A binder for this site on an HdeA/HdeB family protein from Paracoccus solventivorans faces a mixed chemical problem. Methionines, valines and a phenylalanine share the target's helices and loops with glutamates and arginines, so covering the greasy groups risks cutting the charged ones off from water.

Target sequence: MMRNLLFACLLAALGLWPALPAHAQAVNDYPTETRVEYALACMAVNGETPESLRRCSCAIDAIADVLPYDSYVQAETVLRMRQTTGERSAMFRGSPVMEALVAELHRAEAEAEILCF

The starting design is a 78-residue helical minibinder: NPAVIAQIIHIIITVYLFIVTGIKLAIEEVRREIEESPPGPEELEELLERLREAIEEVLAVGYVEFKRNLERLRRALQ

Here is the predicted structure of the unmutated complex.
């Protein structure tokens, strides 16, 4: 008699499980330090103001929404190599794959510009 | 000073990740070139020399980044 009520309570408890999403929405897989570094560099160009902080924070989050962190790191590495070695970095300047990585970052940055600025 | 030690470790980790990423990109580029146009023995040696040069460039840039970050830290401690 009362055993059926215990099973009903157990089934009800199991039914509540889907209402508690356990997974983090992978809205942003960028480490906090990376996002802060981006925002600081962005503010250096756009001004050291609370408004620039808000816009630059919006920008890196917008980039993270469309560009996986691994892709961001690879593109940043290519750009850093180009900036530091100048014209002599043949592999990092002449590769179609590396050009595609940089272009993907630039597209993400363009989307962030439209959304956040 | 524990805060200084933590910042030095952070600099080392940051430079290490840059170097690993740069080397990975260079290796993947060579792998892609081999797969798209399988080289003969002479072409393979030339390709491996280009890989060696690219790795040396990544290490050199990593060293520049390390020095720049250390100098920034030294100035902050003045």
């Amino acid at each position: 008699m009362m055993r059926n009520l215990l099973f009903a309570c157990l089934l009800a408890a199991l039914g509540l499980w889907p209402a508690l999403p356990a997974h983090a929405q992978a809205v942003n897989d960028y480490p906090t330090e990376t996002r802060v570094e981006y925002a600081l560099a962005c503010m250096a160009v756009n001004g050291e103001t609370p408004e620039s902080l808000r816009r630059c924070s919006c920008a890196i989050d917008a980039i993270a929404d469309v560009l996986p962190y691994d892709s961001y790191v690879q593109a940043e590495t290519v750009l850093r190599m180009r900036q530091t070695t100048g014209e002599r970095s043949a592999m990092f300047r002449g590769s179609p794959v590396m050009e595609a990585l940089v272009a993907e970052l630039h597209r993400a940055e363009a989307e962030a510009e439209i959304l956040c600025f | 000073n524990p805060a200084v030690i933590a910042q030095i470790i952070h600099i080392i980790i940051t430079v290490y990740l840059f170097i690993v990423t740069g080397i990975k990109l260079a290796i993947e580029e060579v792998r892609r070139e081999i797969e798209e146009s399988p080289p003969g023995p002479e072409e393979l040696e030339e390709l491996l020399e280009r890989l060696r040069e690219a790795i040396e460039e990544v290490l050199a840039v990593g060293y520049v980044e390390f020095k720049r970050n250390l100098e920034r830290l030294r100035r902050a401690l003045q």

All structures and binding outcomes here are computational estimates, and none has been measured. Each variant is built on, and compared with, the best design so far, called the incumbent. Mutations are always in the binder.

## Variant 1

What happens with Thr21 to Asn in helix 1, plus Val58 to Ala and Glu65 to Leu in helix 2?

Prediction: Binding is greatly impaired, and the starting design stays. Asn21 hydrogen-bonds to target Thr77 but gives up threonine's packing against Val73, Gln74 and Thr77. Ala58 only grazes target Met81, whereas valine met both Met81 and Phe92. Leu65 cannot keep the salt bridge to target Arg80. Any of these losses could matter.

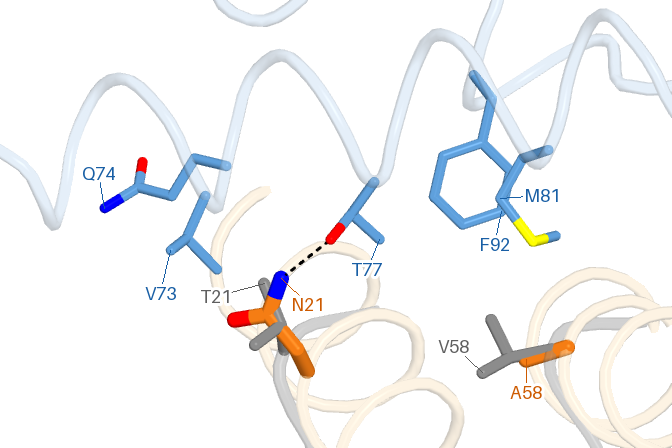
Thr21 to Asn and Val58 to Ala near target Thr77, Met81 and Phe92, with old side chains gray, new ones orange and target residues blue. In every panel, a dashed line is a polar contact in that particular model; the discussion ignores those that don't recur across predictions.

## Variant 2

How does helix 1 respond to Phe18 to Thr, Thr21 to Val and Leu25 to Ala?

Prediction: The set severely impairs binding, and no reliable complex emerges. The original residues form a stripe along the target helix carrying Val73, Gln74, Thr77, Arg80 and Met81. Shrinking both ends of that stripe probably removes too much packing.

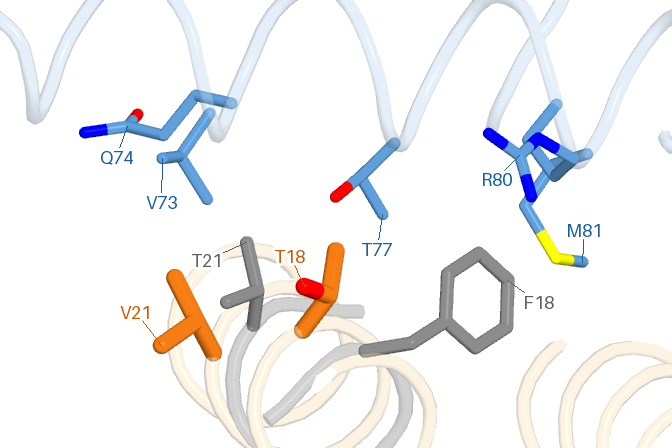
Phe18 to Thr and Thr21 to Val, overlaid on the earlier pose beside target Val73, Thr77 and Met81.

## Variant 3

What follows from Val15 to Thr and Val20 to Thr in helix 1?

Prediction: Binding improves, and this variant becomes the incumbent. Neither position holds a steady target contact before or after, so contacts do not explain the gain. Threonine keeps valine's branched shape while adding a hydroxyl, which may suit these surroundings better.

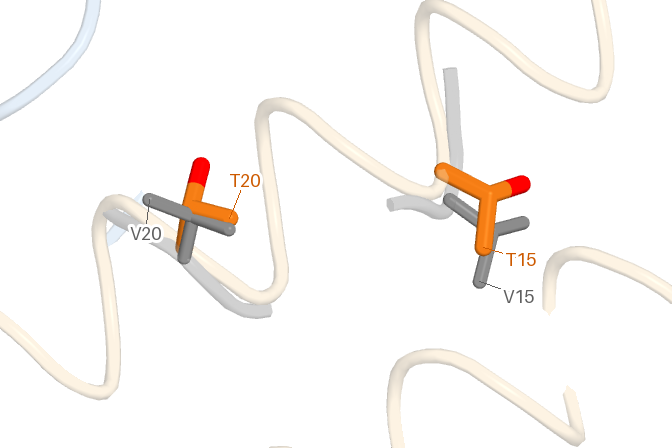
Val15 to Thr and Val20 to Thr, with no target residue near enough to draw.

## Variant 4

What about Ala26 to Glu, Glu29 to Phe and Arg32 to Met, further along helix 1?

Prediction: A large impairment of binding leaves the incumbent in place. In the incumbent, Glu29 lies against target Met91 and Met98 while hydrogen-bonding to Ser95, Ala26 skims Met91 and Phe92, and Arg32 meets Val97. The variant cannot be placed with confidence, but phenylalanine cannot make that hydrogen bond, and Glu26 may push charge into a greasy patch.

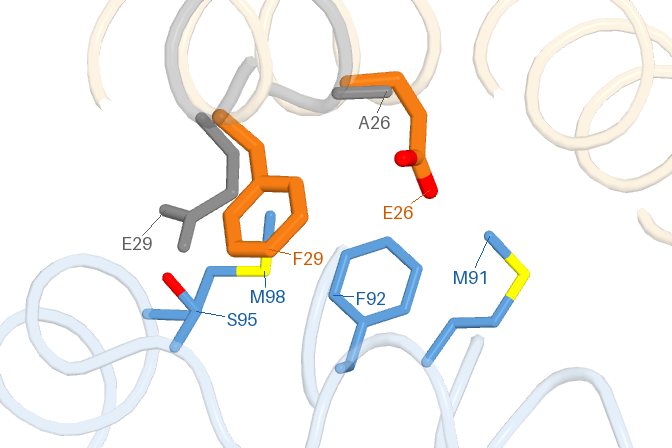
Glu29 to Phe and Ala26 to Glu beside target Met91, Phe92, Ser95 and Met98.

## Variant 5

What comes of Thr14 to Lys and Glu33 to Arg in helix 1?

Prediction: Binding is essentially unchanged, so neither mutation is kept. Lys14 turns a faint contact with target Glu37 into a salt bridge. Arg33 brushes target Met91, and binder Val30 now rests on that methionine too. Added contacts need not pay, perhaps because pairing charges means stripping away their water.

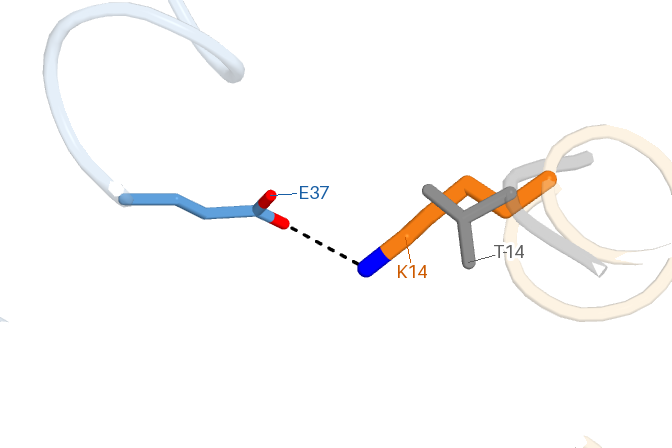
Thr14 to Lys beside target Glu37.

## Variant 6

What if Glu33 to Arg comes with Tyr16 to Ile in helix 1 and Asn69 to Arg in helix 2?

Prediction: The combination improves binding and takes over as incumbent. Arg69 forms a salt bridge with target Glu37, where asparagine had no steady contact. Arg33 lightly touches target Met91 and Gly94, binder Val30 again meets Met91, and position 16 stays off the interface. The bridge is a plausible contributor, though it is not isolated, and Lys14 reached the same glutamate without net benefit.

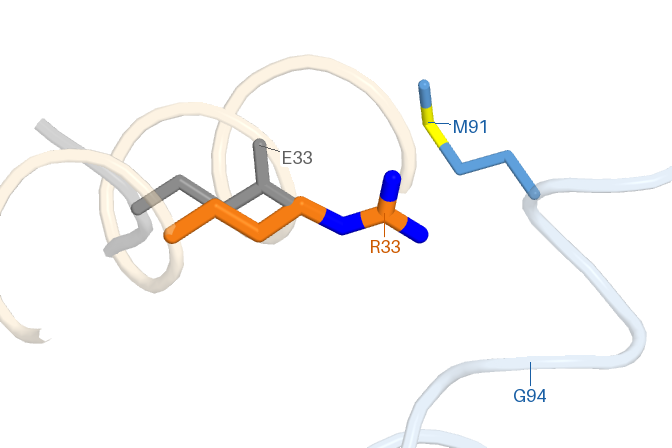
Glu33 to Arg beside target Met91 and Gly94.

## Variant 7

Where do Leu17 to Gln in helix 1, and Glu53 to Pro and Glu57 to Lys in helix 2, lead?

Prediction: They impair binding sharply, with no dependable binding arrangement, and are dropped. Leu17 covered target Val73, while both glutamates lay against target Arg88, Glu57 forming a salt bridge. Lysine would face a like charge there, and proline could disrupt the helix.

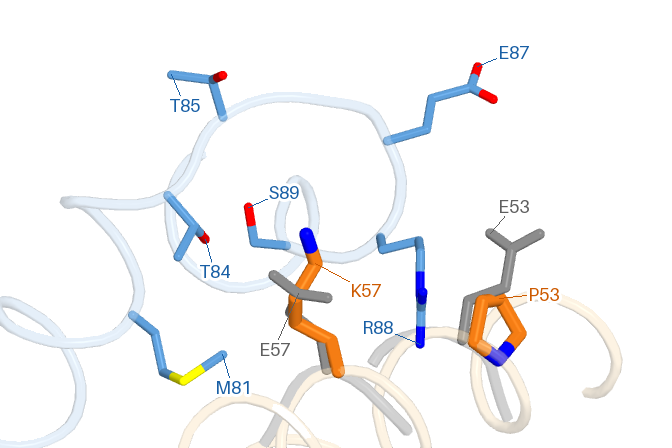
Glu57 to Lys and Glu53 to Pro, overlaid on the earlier pose near target Met81, Arg88 and Ser89.

## Variant 8

How does helix 2 fare with Glu53 to Arg, Val64 to Ser and Arg69 to Asn?

Prediction: Binding is impaired, and the incumbent holds. Position 53 leaves target Arg88, and restoring Asn69 removes the bridge to target Glu37. Position 64 has no steady contact either way, while binder Glu57 slips off target Met81. The result fits a role for charge matching without showing which pairing matters.

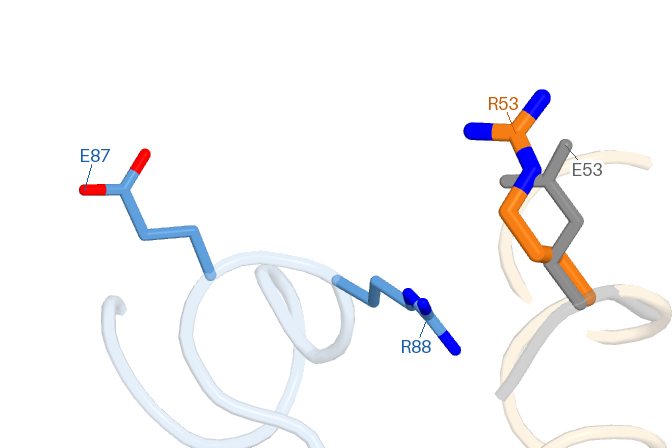
Glu53 to Arg near target Glu87 and Arg88.

## Variant 9

What is the effect of Arg32 to Asn in helix 1 with Ala54 to Met in helix 2?

Prediction: This pair impairs binding heavily and is discarded. Met54 extends alanine's contact with target Met91 to Phe92, and Asn32 settles against target Val97. However, binder Glu29 and Val30 lose Met91, and binder His10 loses its hydrogen bond to target Glu37. Extra bulk at 54 may displace helix 1.

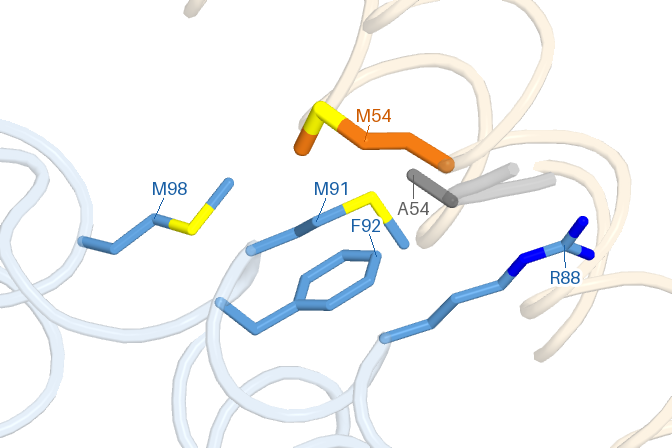
Ala54 to Met among target Arg88, Met91, Phe92 and Met98.

## Variant 10

What do Glu29 to Thr and Arg32 to Glu in helix 1 do alongside Val61 to Leu in helix 2?

Prediction: Binding is strongly impaired, so the incumbent remains. Thr29 keeps target Met91 but loses Met98 and the hydrogen bond to Ser95, probably for lack of reach. Position 32 stays marginal, and Leu61 adds target Thr84 to its contact with Met81. Shortening residue 29 is the most visible loss.

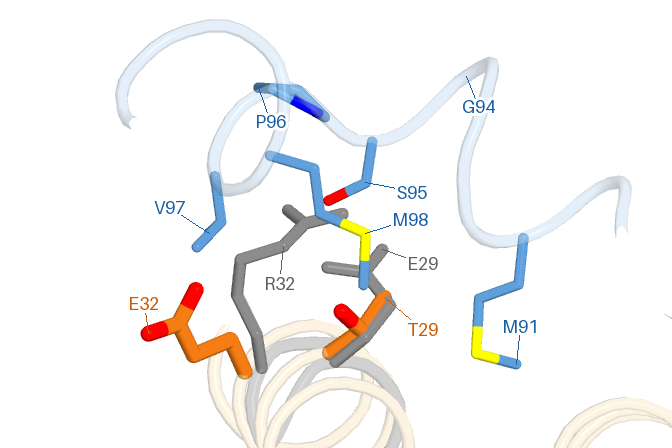
Glu29 to Thr and Arg32 to Glu near target Met91, Ser95, Val97 and Met98.

## Variant 11

How about Leu25 to Gln in helix 1, with Glu53 to Ala and Glu65 to Arg in helix 2?

Prediction: The impairment is large, the modelled position is uncertain, and nothing is kept. Leu25 rested on target Gln74 and Thr77, where a polar amide may fit poorly. Ala53 offers target Arg88 no charge, and Arg65 replaces the partner of target Arg80 with a potentially repulsive group.

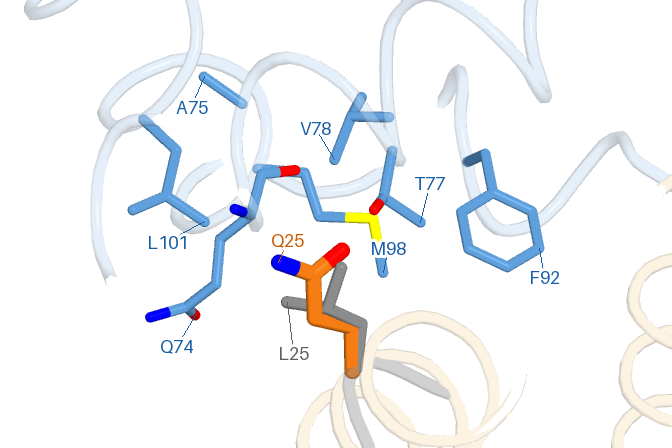
Leu25 to Gln, overlaid on the earlier pose near target Gln74, Thr77 and Phe92.

## Variant 12

What results from the helix 2 neighbours Glu53 to Lys and Ala54 to Gln?

Prediction: Together they greatly impair binding and are set aside. Lys53 loses target Arg88, and binder Glu57 loses target Ser89. Gln54 reaches target Met91 and Phe92, as methionine did. Both larger residues appear in much poorer variants, suggesting limited room at 54, though neither is tested alone.

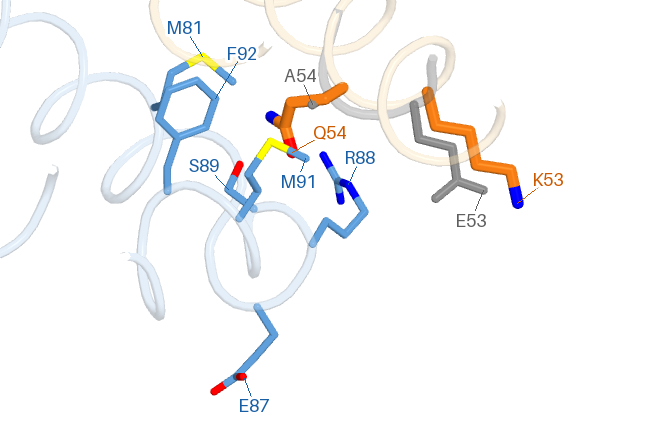
Ala54 to Gln and Glu53 to Lys near target Arg88, Met91 and Phe92.

## Variant 13

What happens in helix 1 with Thr21 to Leu and Arg33 to Met?

Prediction: Binding is severely impaired, and the incumbent stands. Leu21 meets target Val73, Gln74 and Thr77 just as threonine did, but binder Leu17 loses Val73. Met33 gives up only faint contacts. These small differences explain little, although leucine might hold the helices slightly apart.

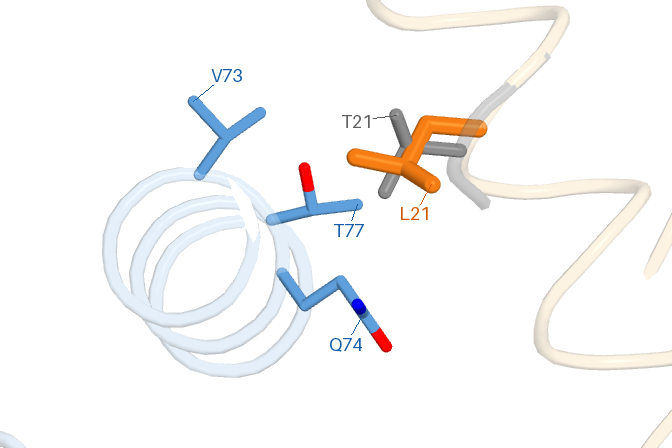
Thr21 to Leu against target Val73, Gln74 and Thr77.

## Variant 14

What of Phe18 to His and Ala26 to Ser in helix 1, with Val58 to Ile in helix 2?

Prediction: These impair binding greatly, yield no trustworthy complex, and are not retained. Histidine is smaller and more polar than the ring that covered target Thr77, Arg80 and Met81. Ser26 adds polarity near target Met91, and Ile58 adds bulk where valine met Met81 and Phe92. Each could disturb the nonpolar packing.

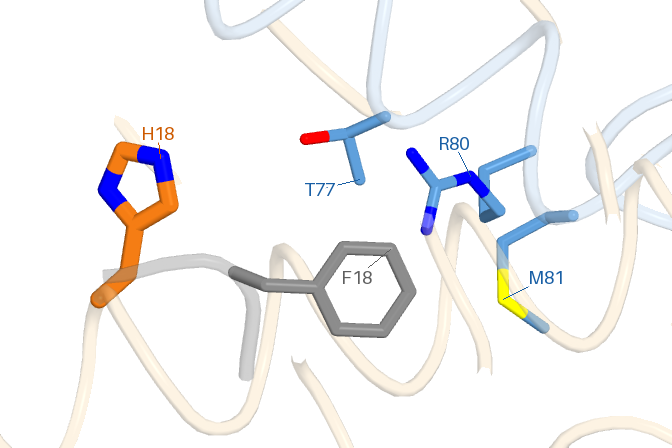
Phe18 to His, overlaid on the earlier pose beside target Thr77, Arg80 and Met81.

## Variant 15

How do Phe18 to Leu, Leu25 to Met and Arg32 to Phe affect helix 1?

Prediction: Binding suffers a large impairment, leaving the incumbent unchanged. Met25 reaches further, adding target Val78 and Met98. Leu18, however, loses target Met81, Phe32 finds no steady partner, and binder Val30 leaves target Met91. Being hydrophobic is apparently not enough, and shape probably matters too.

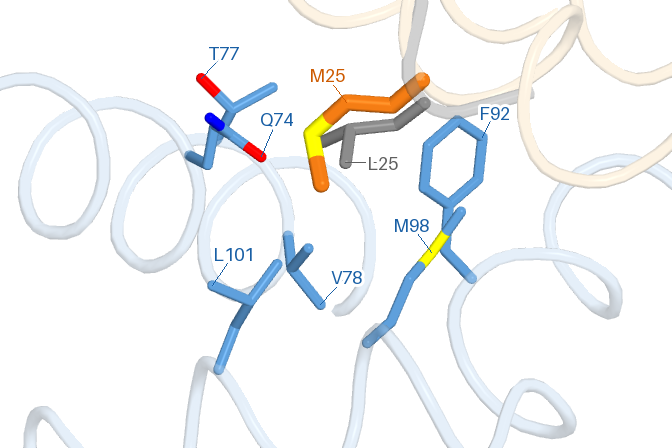
Leu25 to Met among target Gln74, Thr77, Val78 and Met98.

## Variant 16

What follows Val58 to Phe and Glu65 to Gln in helix 2?

Prediction: The pair strongly impairs binding and is left behind. Phe58 adds target Thr77 to Met81 and Phe92, but binder Phe18 loses Met81, suggesting that the rings compete for space. Gln65 still touches target Arg80 and hydrogen-bonds to Thr84, yet cannot form a salt bridge. New hydrogen bonds from binder Arg33 and Glu57 apparently do not compensate.

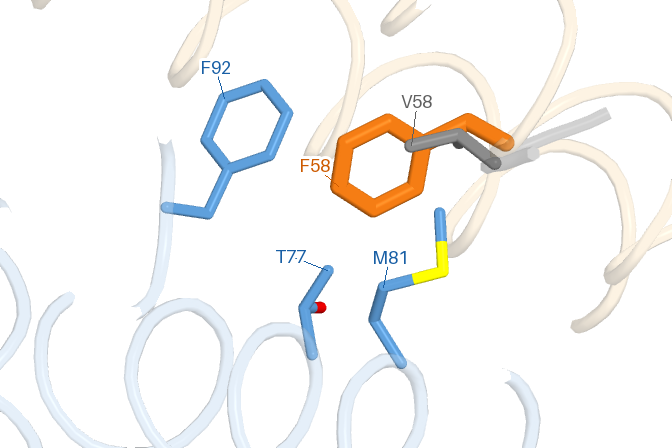
Val58 to Phe beside target Thr77, Met81 and Phe92.

## Variant 17

What do Phe18 to Tyr and Arg32 to Tyr bring to helix 1?

Prediction: They impair binding, and the incumbent stays. Tyr18 keeps target Thr77 and Arg80 but trades Met81 for Val73 and Glu76, perhaps shifting to accommodate its hydroxyl. Tyr32 lies against target Val97, while binder Glu29 loses packing with target Ser95. As with leucine at 18, losing Met81 accompanies a poorer outcome.

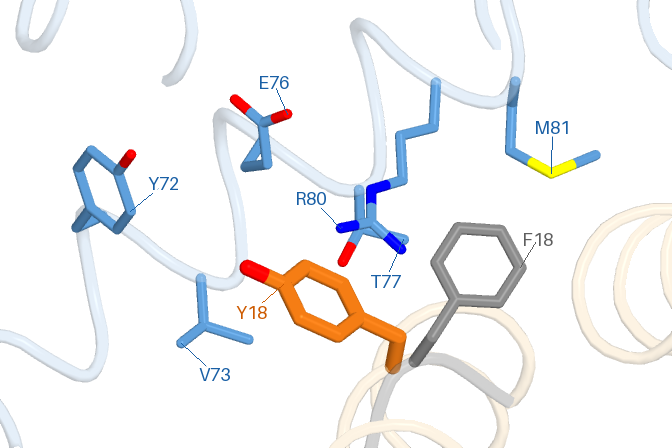
Phe18 to Tyr near target Val73, Glu76, Thr77, Arg80 and Met81.

## What this target wants

The best design overall is variant 6, which carries Val15 to Thr, Tyr16 to Ile, Val20 to Thr, Glu33 to Arg and Asn69 to Arg. It is predicted to bind far better than the starting design, with a confidently modelled interface.

Final sequence: NPAVIAQIIHIIITTILFITTGIKLAIEEVRRRIEESPPGPEELEELLERLREAIEEVLAVGYVEFKRRLERLRRALQ

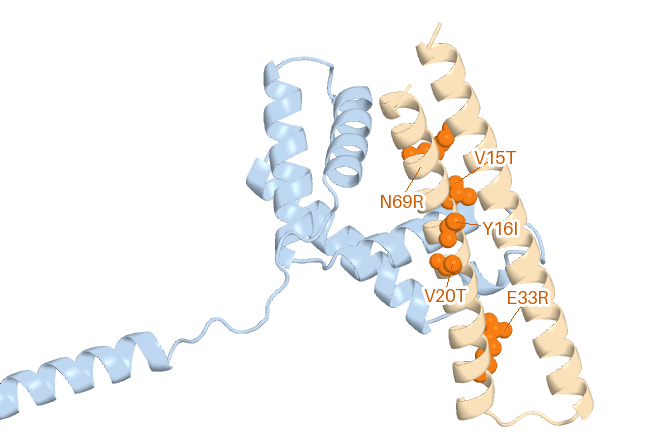
The whole final complex, with the target pale blue, the binder pale orange and side chains that differ from the start as orange spheres.

Because mutations come in groups, preferences at single positions are inferences. The predictions favor a closely fitted, largely nonpolar centre. Binder Leu17, Phe18, Thr21 and Leu25 follow the target helix from Val73 to Met81, with a plain aromatic ring at 18 and a compact side chain at 21. Small Ala54 sits on target Met91, Val58 on Met81 and Phe92, and Val61 on Met81.

Around that centre, the predictions favor complementary polar groups: binder Glu53, Glu56 and Glu57 at target Arg88, Glu65 at Arg80, and His10 and Arg69 at Glu37. Binder Glu29 supplies both the length to reach target Met98 and a hydrogen bond to Ser95.

They disfavor extra bulk at binder positions 21, 54 and 58, replacing Phe18 or Leu25, and removing or reversing the negative charges that face the target's arginines. A new contact is not enough if it displaces those already there.